The starting design is an 81-residue minibinder that lays its β-sheet against the DUF6265 domain-containing protein of Parvularcula marina. Every structure and every effect on binding described here is inferred by computation, not observed in an experiment.

The target sequence is: MGAGAMLMSSAFAQNKSTEWSLDELAWLEGCWEGPAFDGFAKECWVTGPGGHMTGLLQLEEEGKIVFTEIFHLADFEEGPSLRVKHFNADMTSWEEKDGFHAFKLQRTEPGLGVFSGLTLRLEEDGRQTIELVLTNNEGERWTEAIVYERVSGPAK

The starting binder is: MRLTLAELWAELRRLAEQGEPVTITVDVDDPDAPEDRRITRARATVWKSPRTGRQQAFVFLYRAGGPDRFVSLSSLADLDR

This is the structural model for those sequences.
């Protein structure tokens, strides 16, 4: 029975940088669009129970769907993360049936979500900047930036 | 079909030249790697941008005894870095 560790009151625990709140990402709700990779992306988010957010991305080039993504941003059992599955236009998934890619949430501030390999930022002018860390076969890393504008008002 | 890693990258480049996105799963023969880092299987999606001609890939590499390894979406040229 390991009961001896549950009341540790040390300064080390107070210095951990694990502060996050999914409420600070609520600004994602709604639709966004902009150039991404070699195409044009549209991305929409809805809010659900407990701060769980669900999103969809569509990437288009030359009038054709290149791929789509489905996102879940939530506090999962293993901790908060943004999970994604990718699909070709024929619904063939990139991940296997039970697989997904995940960006572990590390920190939030108003208008900012910092994940492992991904940063989402709401800019002062209302645009969204996404910084995505990409990796090659040798483990080298670089950052791609994607800038979205919010889809304003009625596009009716 | 079983491919070495070098053969996998070459096959992905060939598939990407067809233009439309294609997803494959293949067995990988990686006999010189330590067992806990040995790649045994890959699942990849590759395509070529009709606008720019860039070949792009999203690649999962699976190991028998360790965490999966994810390789970038940027371009197939980035797989050789």
């Amino acid at each position: 029975m390991g009961a001896g560790a549950m009341l540790m009151s040390s300064a080390f625990a107070q210095n951990k940088s694990t502060e996050w709140s999914l409420d600070e990402l609520a600004w994602l709700e709604g639709c966004w669009e902009g150039p991404a990779f070699d195409g044009f992306a549209k991305e929409c988010w809805v809010t659900g129970p407990g701060g769980h957010m669900t999103g969809l991305l569509q990437l288009e080039e030359e009038g054709k769907i290149v791929f789509t993504e489905i996102f879940h941003l939530a506090d999962f059992e293993e901790g908060p993360s943004l999970r994604v599955k990718h699909f070709n236009a024929d619904m063939t998934s990139w991940e296997e049936k039970d697989g997904f890619h995940a960006f572990k949430l590390q920190r939030t501030e108003p208008g900012l979500g910092v994940f492992s390999g991904l940063t989402l930022r709401l800019e002062e002018d209302g645009r969204q900047t996404i910084e995505l860390v990409l990796t090659n076969n040798e483990g080298e890393r670089w950052t791609e930036a994607i800038v979205y504008e919010r889809v304003s008002g009625p596009a009716k | 079909m079983r491919l070495t890693l070098a053969e996998l990258w070459a096959e992905l480049r060939r598939l990407a030249e067809q233009g439309e996105p294609v997803t494959i799963t293949v067995d990988v023969d990686d006999p010189d790697a330590p067992e806990d880092r040995r790649i045994t299987r890959a699942r990849a999606t590759v395509w070529k941008s009709p606008r720019t001609g860039r070949q792009q890939a999203f690649v999962f590499l699976y190991r028998a005894g360790g965490p999966d390894r994810f390789v970038s979406l940027s371009s197939l040229a980035d797989l050789d870095r």

Residues belong to the binder unless marked as the target's. In the middle of the sheet, T45, W47 and F58 gather around target W94, and W47 also covers target V66 and F67. Beside them, R41 forms a salt bridge with target E96, and R43 hydrogen-bonds to the backbone of target S93 and W94. The turn between strands 2 and 3 faces an acidic patch made of target D38, E61 and E62, while strand 4 pairs with the backbone of target T135. Each candidate is built on the best design so far, the incumbent, and compared with it.

The binder bearing K48→R/P50→R/Q56→Y is predicted to stick to the target better than the starting design. On strand 3, Y56 keeps glutamine's hydrogen bond to target D38 and adds a ring against target F37. In the turn, proline rested against target E61 and E62; R50 instead makes a backbone hydrogen bond to target E61, though its charge lies near target K64. Position 48 has no steady contact either way. Tyrosine's mix of polar and aromatic chemistry is a plausible source of the gain, but the changes arrive together, and all are carried forward.

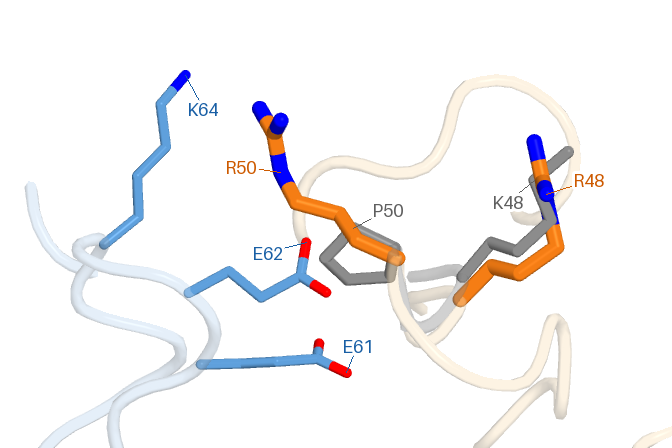
P50→R and K48→R with target E61, E62 and K64; old side chains are gray, new ones orange and target residues blue. In every panel, a dashed line is a polar contact in that particular model; only those that persist from model to model count as bonds in the text.

For W9→H/Y56→K, the predicted change in binding is a large decrease, and the complex has no reliable pose. W9, on the helix, lay against target N137, and Y56 served both target F37 and D38. Lysine might seem a good partner for an aspartate, but it offers no ring to the neighboring phenylalanine. Either lost aromatic could matter.

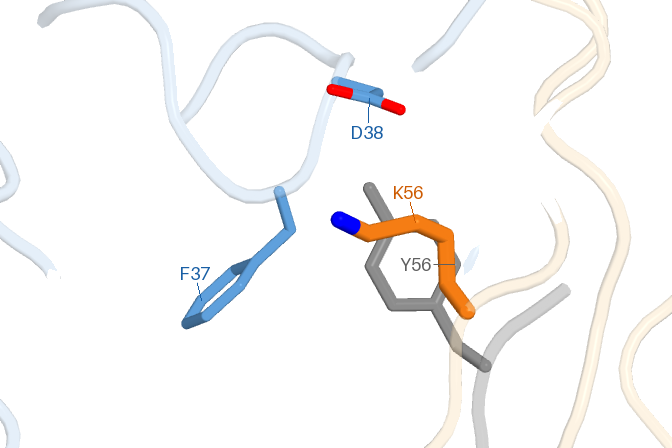
Y56→K with target F37 and D38.

The P21→Y/Y56→R/R69→Q variant is expected to be far less able to bind, and its placement is uncertain. Loop residue P21 touched target V66, whereas R69 had no steady partner. A positive charge again replaces Y56, which suggests, without isolating the cause, that charge is a poor substitute for tyrosine here.

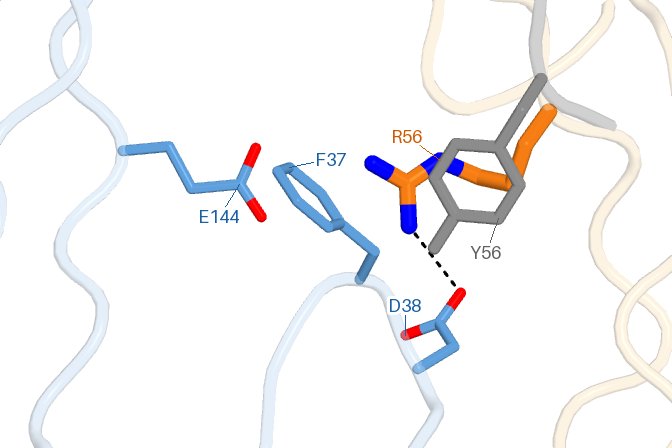
Y56→R with target F37, D38 and E144.

T45→P/V71→H gives a much worse predicted binder. P45 still touches target W94, and H71, in a loop, gains contact with target H101, but the pose shifts and E20 loses its salt bridge to target K64. Proline lacks the backbone NH used in sheet pairing, so it may distort strand 2.

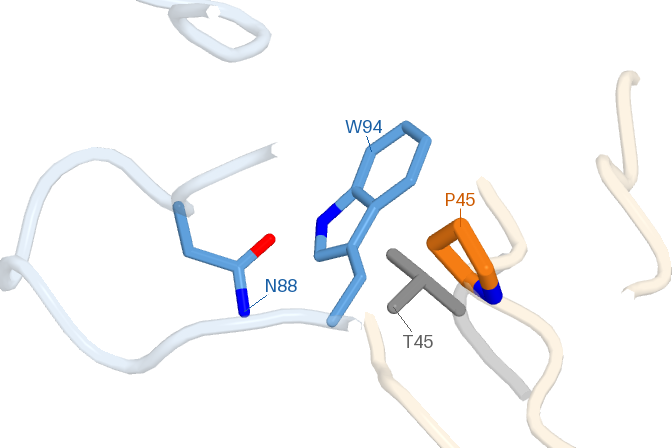
T45→P with target N88 and W94.

With T23→N/T45→I, the binder is predicted to hold the target less well than the incumbent. On strand 1, N23 trades threonine's hydrogen bond to target N88 for contact with target W94, which I45 also touches. The binder moves, and despite a salt bridge gained between R54 and target D38, W47 leaves target W94 and F60 leaves target E95. Crowding around the target tryptophan is one possible explanation.

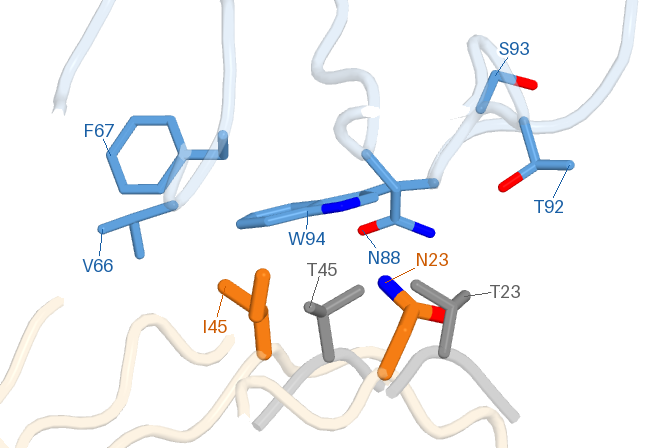
T45→I and T23→N with target V66, F67, N88, T92, S93 and W94.

Computed binding falls sharply with R41→S/R54→K, and no dependable pose emerges. Serine is too short and has no charge to continue the salt bridge from R41 to target E96. R54, on strand 3, only grazed target D38 in the incumbent and stays positive as lysine, so position 41 is the likelier cause.

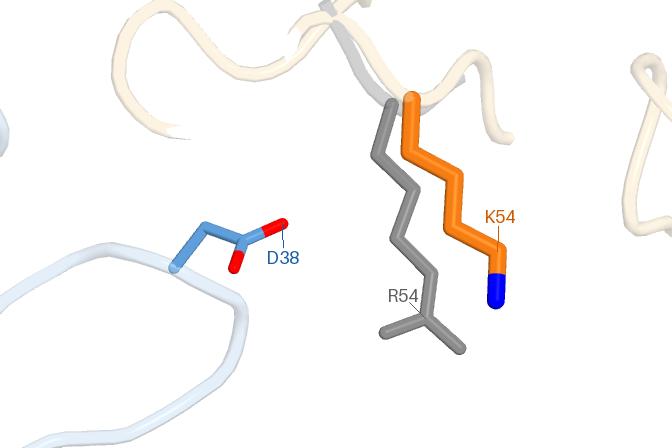
R54→K, laid onto the earlier design's pose, with target D38.

The T45→W/T52→R variant is predicted to be much less able to bind, with no settled position on the target. Both threonines fitted closely, T45 against target W94 and T52, in the turn, hydrogen-bonded to target D38. The far larger replacements may not fit, even though arginine's charge suits the patch.

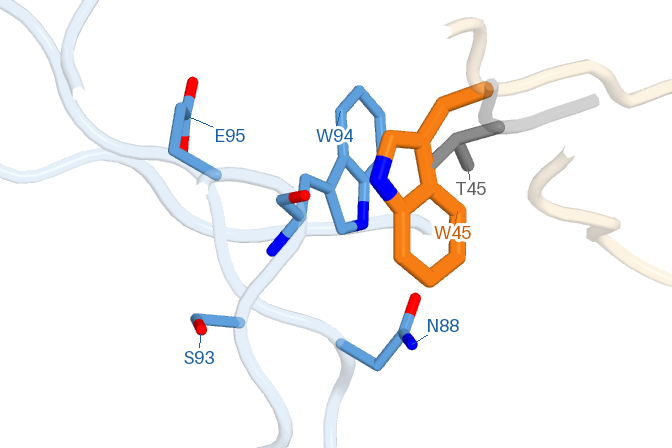
T45→W with target N88, S93, W94 and E95.

T23→W/F58→A makes a far worse binder in prediction, and the model cannot place it reliably. Tryptophan removes the hydroxyl that could bond to target N88, while alanine removes the strand 3 ring that lay against target W94. Bulk added on one strand apparently does not make up for bulk taken from another.

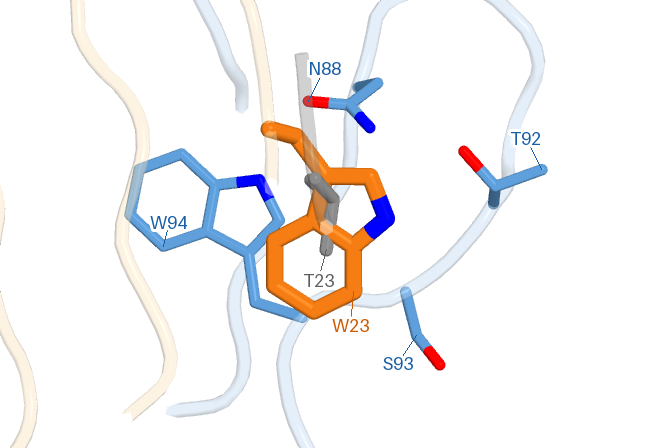
T23→W with target N88, T92, S93 and W94.

The binder carrying T45→R/W47→F/Y56→R is expected to stick far less well than the incumbent, and its pose is unresolved. W47 spanned target V66, F67 and W94, a surface that a smaller ring may cover less fully. The arginines also put charges at positions that faced target W94 and F37. Any of these could be costly.

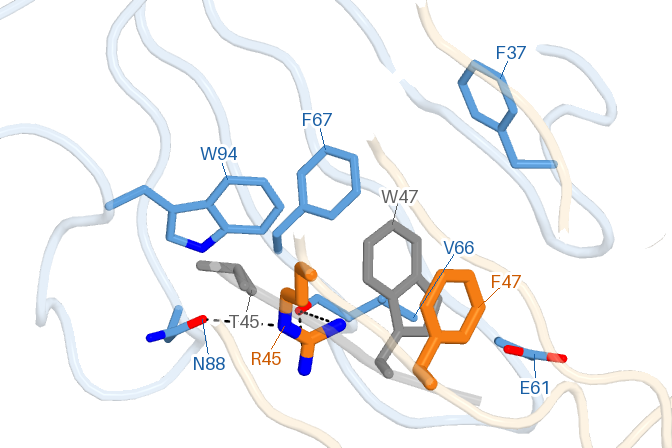
W47→F and T45→R with target F37, E61, V66, F67, N88 and W94.

For S49→K/R50→N/T52→R, the modelled effect is a large drop in binding. S49 and T52 hydrogen-bonded to target E61 and D38, respectively; K49 finds no steady partner, and R52 only brushes target D38. N50 touches that aspartate but gives up the backbone bond to target E61, and Y56 loses its hydrogen bond too. This acidic patch seems to need well-placed short donors more than extra positive charge.

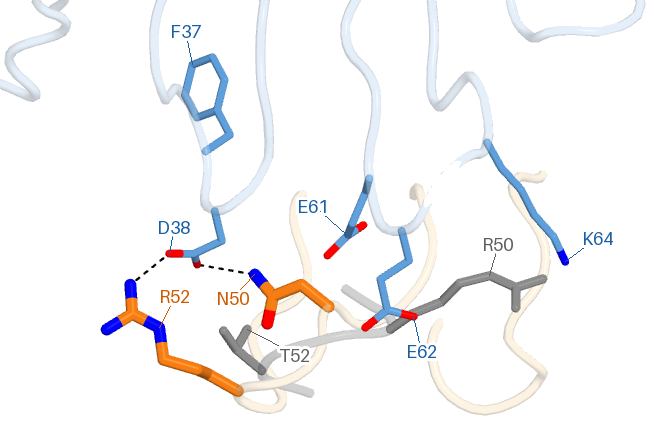
R50→N and T52→R with target F37, D38, E61, E62 and K64.

The R41→T/T52→E variant is computed to be less able to bind. T41 loses the salt bridge to target E96, and E52 stays against target D38 without threonine's hydrogen bond, bringing like charges together. The pose shifts, with S49 switching its bond from target E61 to target D38. Both changes plausibly contribute.

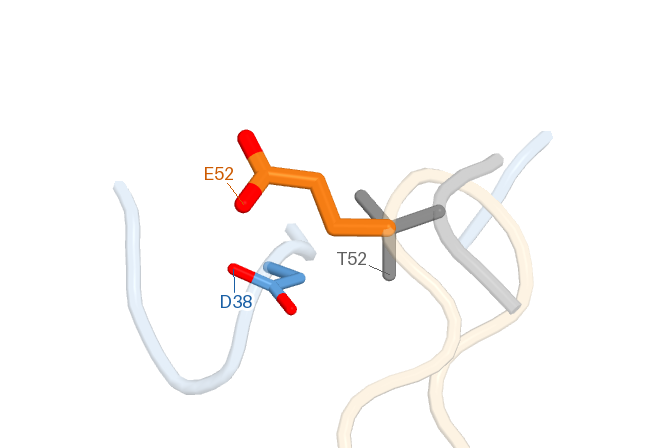
T52→E with target D38.

R41→F/R69→E yields a far worse predicted binder that has no trustworthy pose. Phenylalanine cannot pair with target E96 as arginine did. Position 69 had no steady contact, but reversing its charge may make the binder less suited to this acidic surface.

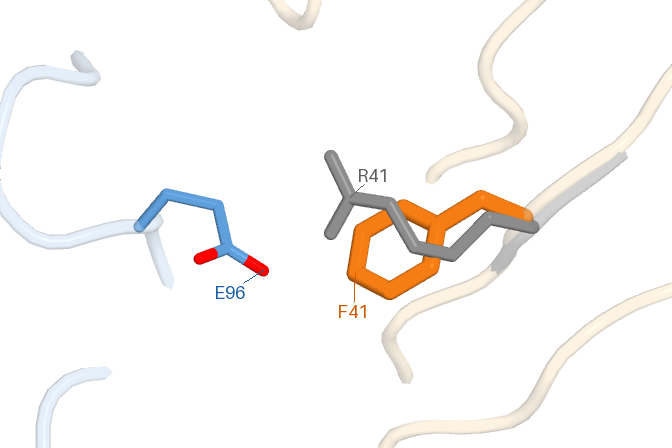
R41→F, laid onto the earlier design's pose, with target E96.

The binder bearing Q18→A/F60→Y is predicted to hold the target better than the incumbent. On strand 3, F60 already lay against target E95 and H101. Tyrosine keeps those contacts, adds a hydrogen bond to target E95 and reaches target F100. Helix position 18 has no steady contact before or after, so the added hydroxyl is the likelier explanation. Both changes pass into the new incumbent.

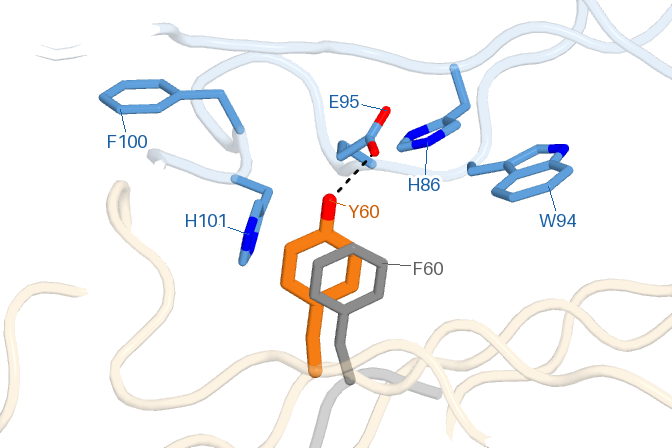
F60→Y with target H86, W94, E95, F100 and H101.

Predicted binding decreases with R54→F/Y62→W. In the current incumbent, R54 forms a salt bridge with target E144; phenylalanine loses it and merely skims target D38. Position 62, also on strand 3, hardly meets target E96 with either ring. L76 also loses contact with target F37 and L134, so the cost may extend beyond the salt bridge.

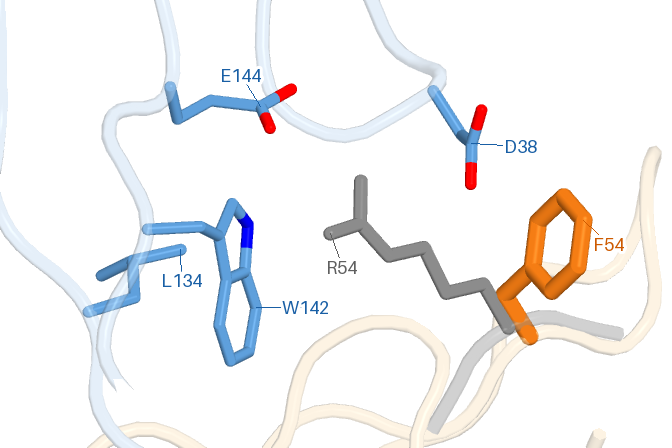
R54→F with target D38, L134, W142 and E144.

The R48→Y/D78→T variant is expected to be less able to bind. Position 48, on strand 2, makes only glancing contact with target E61 either way. D78, on strand 4, paired its backbone with target T135 and lay against target W142, while T78 has no steady contact. Threonine has the same backbone groups, so the loss probably reflects how the strand sits.

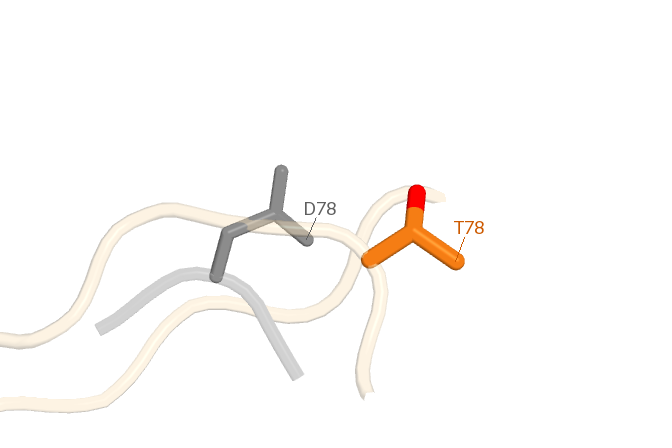
D78→T, with the old binder laid onto the new pose and no target residue close enough to draw.

R41→K/L76→S is a worse binder by prediction. Lysine preserves the salt bridge to target E96. L76, however, nestled among target F37, L132 and L134 while pairing its backbone with target T135, and serine keeps none of this. The likely lesson is that a hydrophobic side chain anchors strand 4.

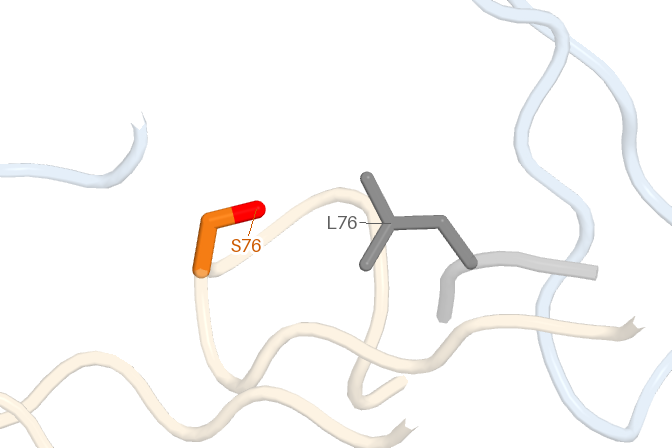
L76→S, with the old binder laid onto the new pose and no target residue close enough to draw.

With R48→Q/R69→Y, the binder is predicted to stick much less well than the incumbent. The arginines had only faint contacts, R48 with target E61 and R69 with target D98 and G99. Their replacements have no steady ones, and P21 leaves target V66. Lost positive charge may matter, but the contacts do not explain so large a drop.

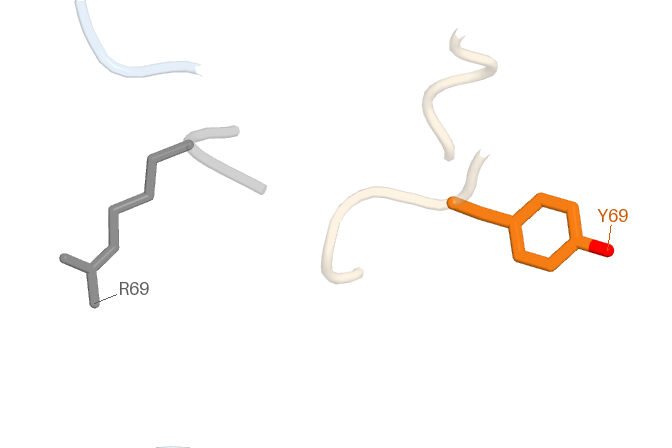
R69→Y, with the old binder laid onto the new pose and no target residue close enough to draw.

For R43→V/A77→V/D78→F, computed binding goes down. On strand 4, V77 moves from alanine's contact with target T135 to target N136 and N137, and F78 retains the contacts with target T135 and W142. The clearest loss is on strand 2, where valine cannot replace arginine's hydrogen bonds to the backbone of target S93 and W94, so that is the probable cause.

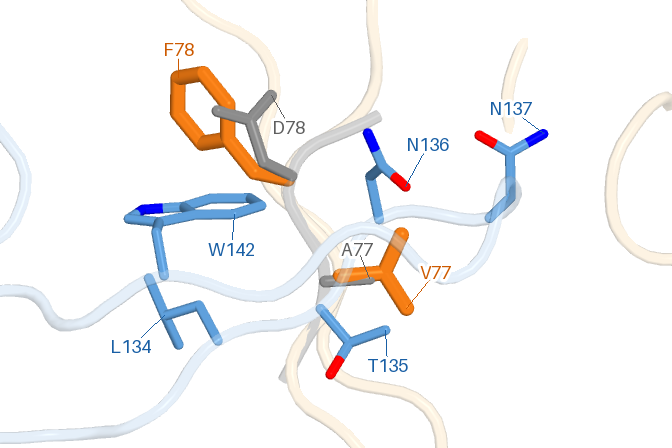
D78→F and A77→V with target L134, T135, N136, N137 and W142.

The S72→R/S75→Q variant is predicted to be better able to bind. Both positions lie on strand 4. Position 72 has no steady contact in the incumbent or the variant, while the longer Q75 rests against target T135, which serine scarcely reached. That closer fit may help, as may the added positive charge, and both changes are kept.

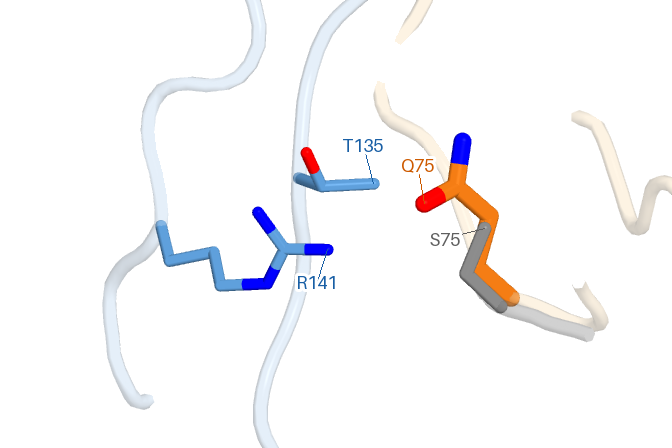
S75→Q with target T135 and R141.

This candidate is the best design overall, with a confidently modelled interface and far better predicted binding than the start. It carries Q18→A/K48→R/P50→R/Q56→Y/F60→Y/S72→R/S75→Q.

Its sequence is: MRLTLAELWAELRRLAEAGEPVTITVDVDDPDAPEDRRITRARATVWRSRRTGRQYAFVYLYRAGGPDRFVRLSQLADLDR

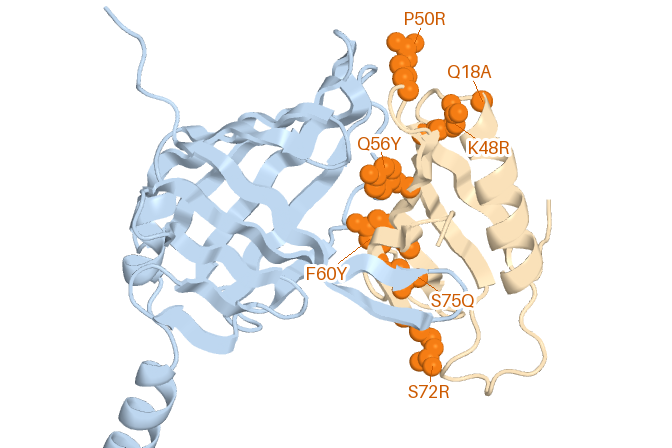
The whole final complex, with the target pale blue, the binder pale orange and the side chains that differ from the start as orange spheres.

Since changes always came in groups, preferences at single positions remain inferences. The predictions favor an aromatic center, with W47 and F58 around target W94 and a small T45 between them. They favor tyrosines at 56 and 60, where a ring can meet target F37 or F100 while a hydroxyl bonds to target D38 or E95. Along strand 4, they favor a hydrophobic L76 against target F37, L132 and L134, with the backbone paired to target T135.

Around this center, the favored side chains are positive at 41 and 54, facing target E96 and E144, with arginine at 43 to reach the target backbone. Short hydroxyl-bearing residues suit 23, 49 and 52, facing target N88, E61 and D38. The predictions argue against proline or added bulk at 45, long charged side chains at 49, 52 or 56, and shrinking 47, 58 or 76. They also favor leaving R69 in place, although its contacts do not show why.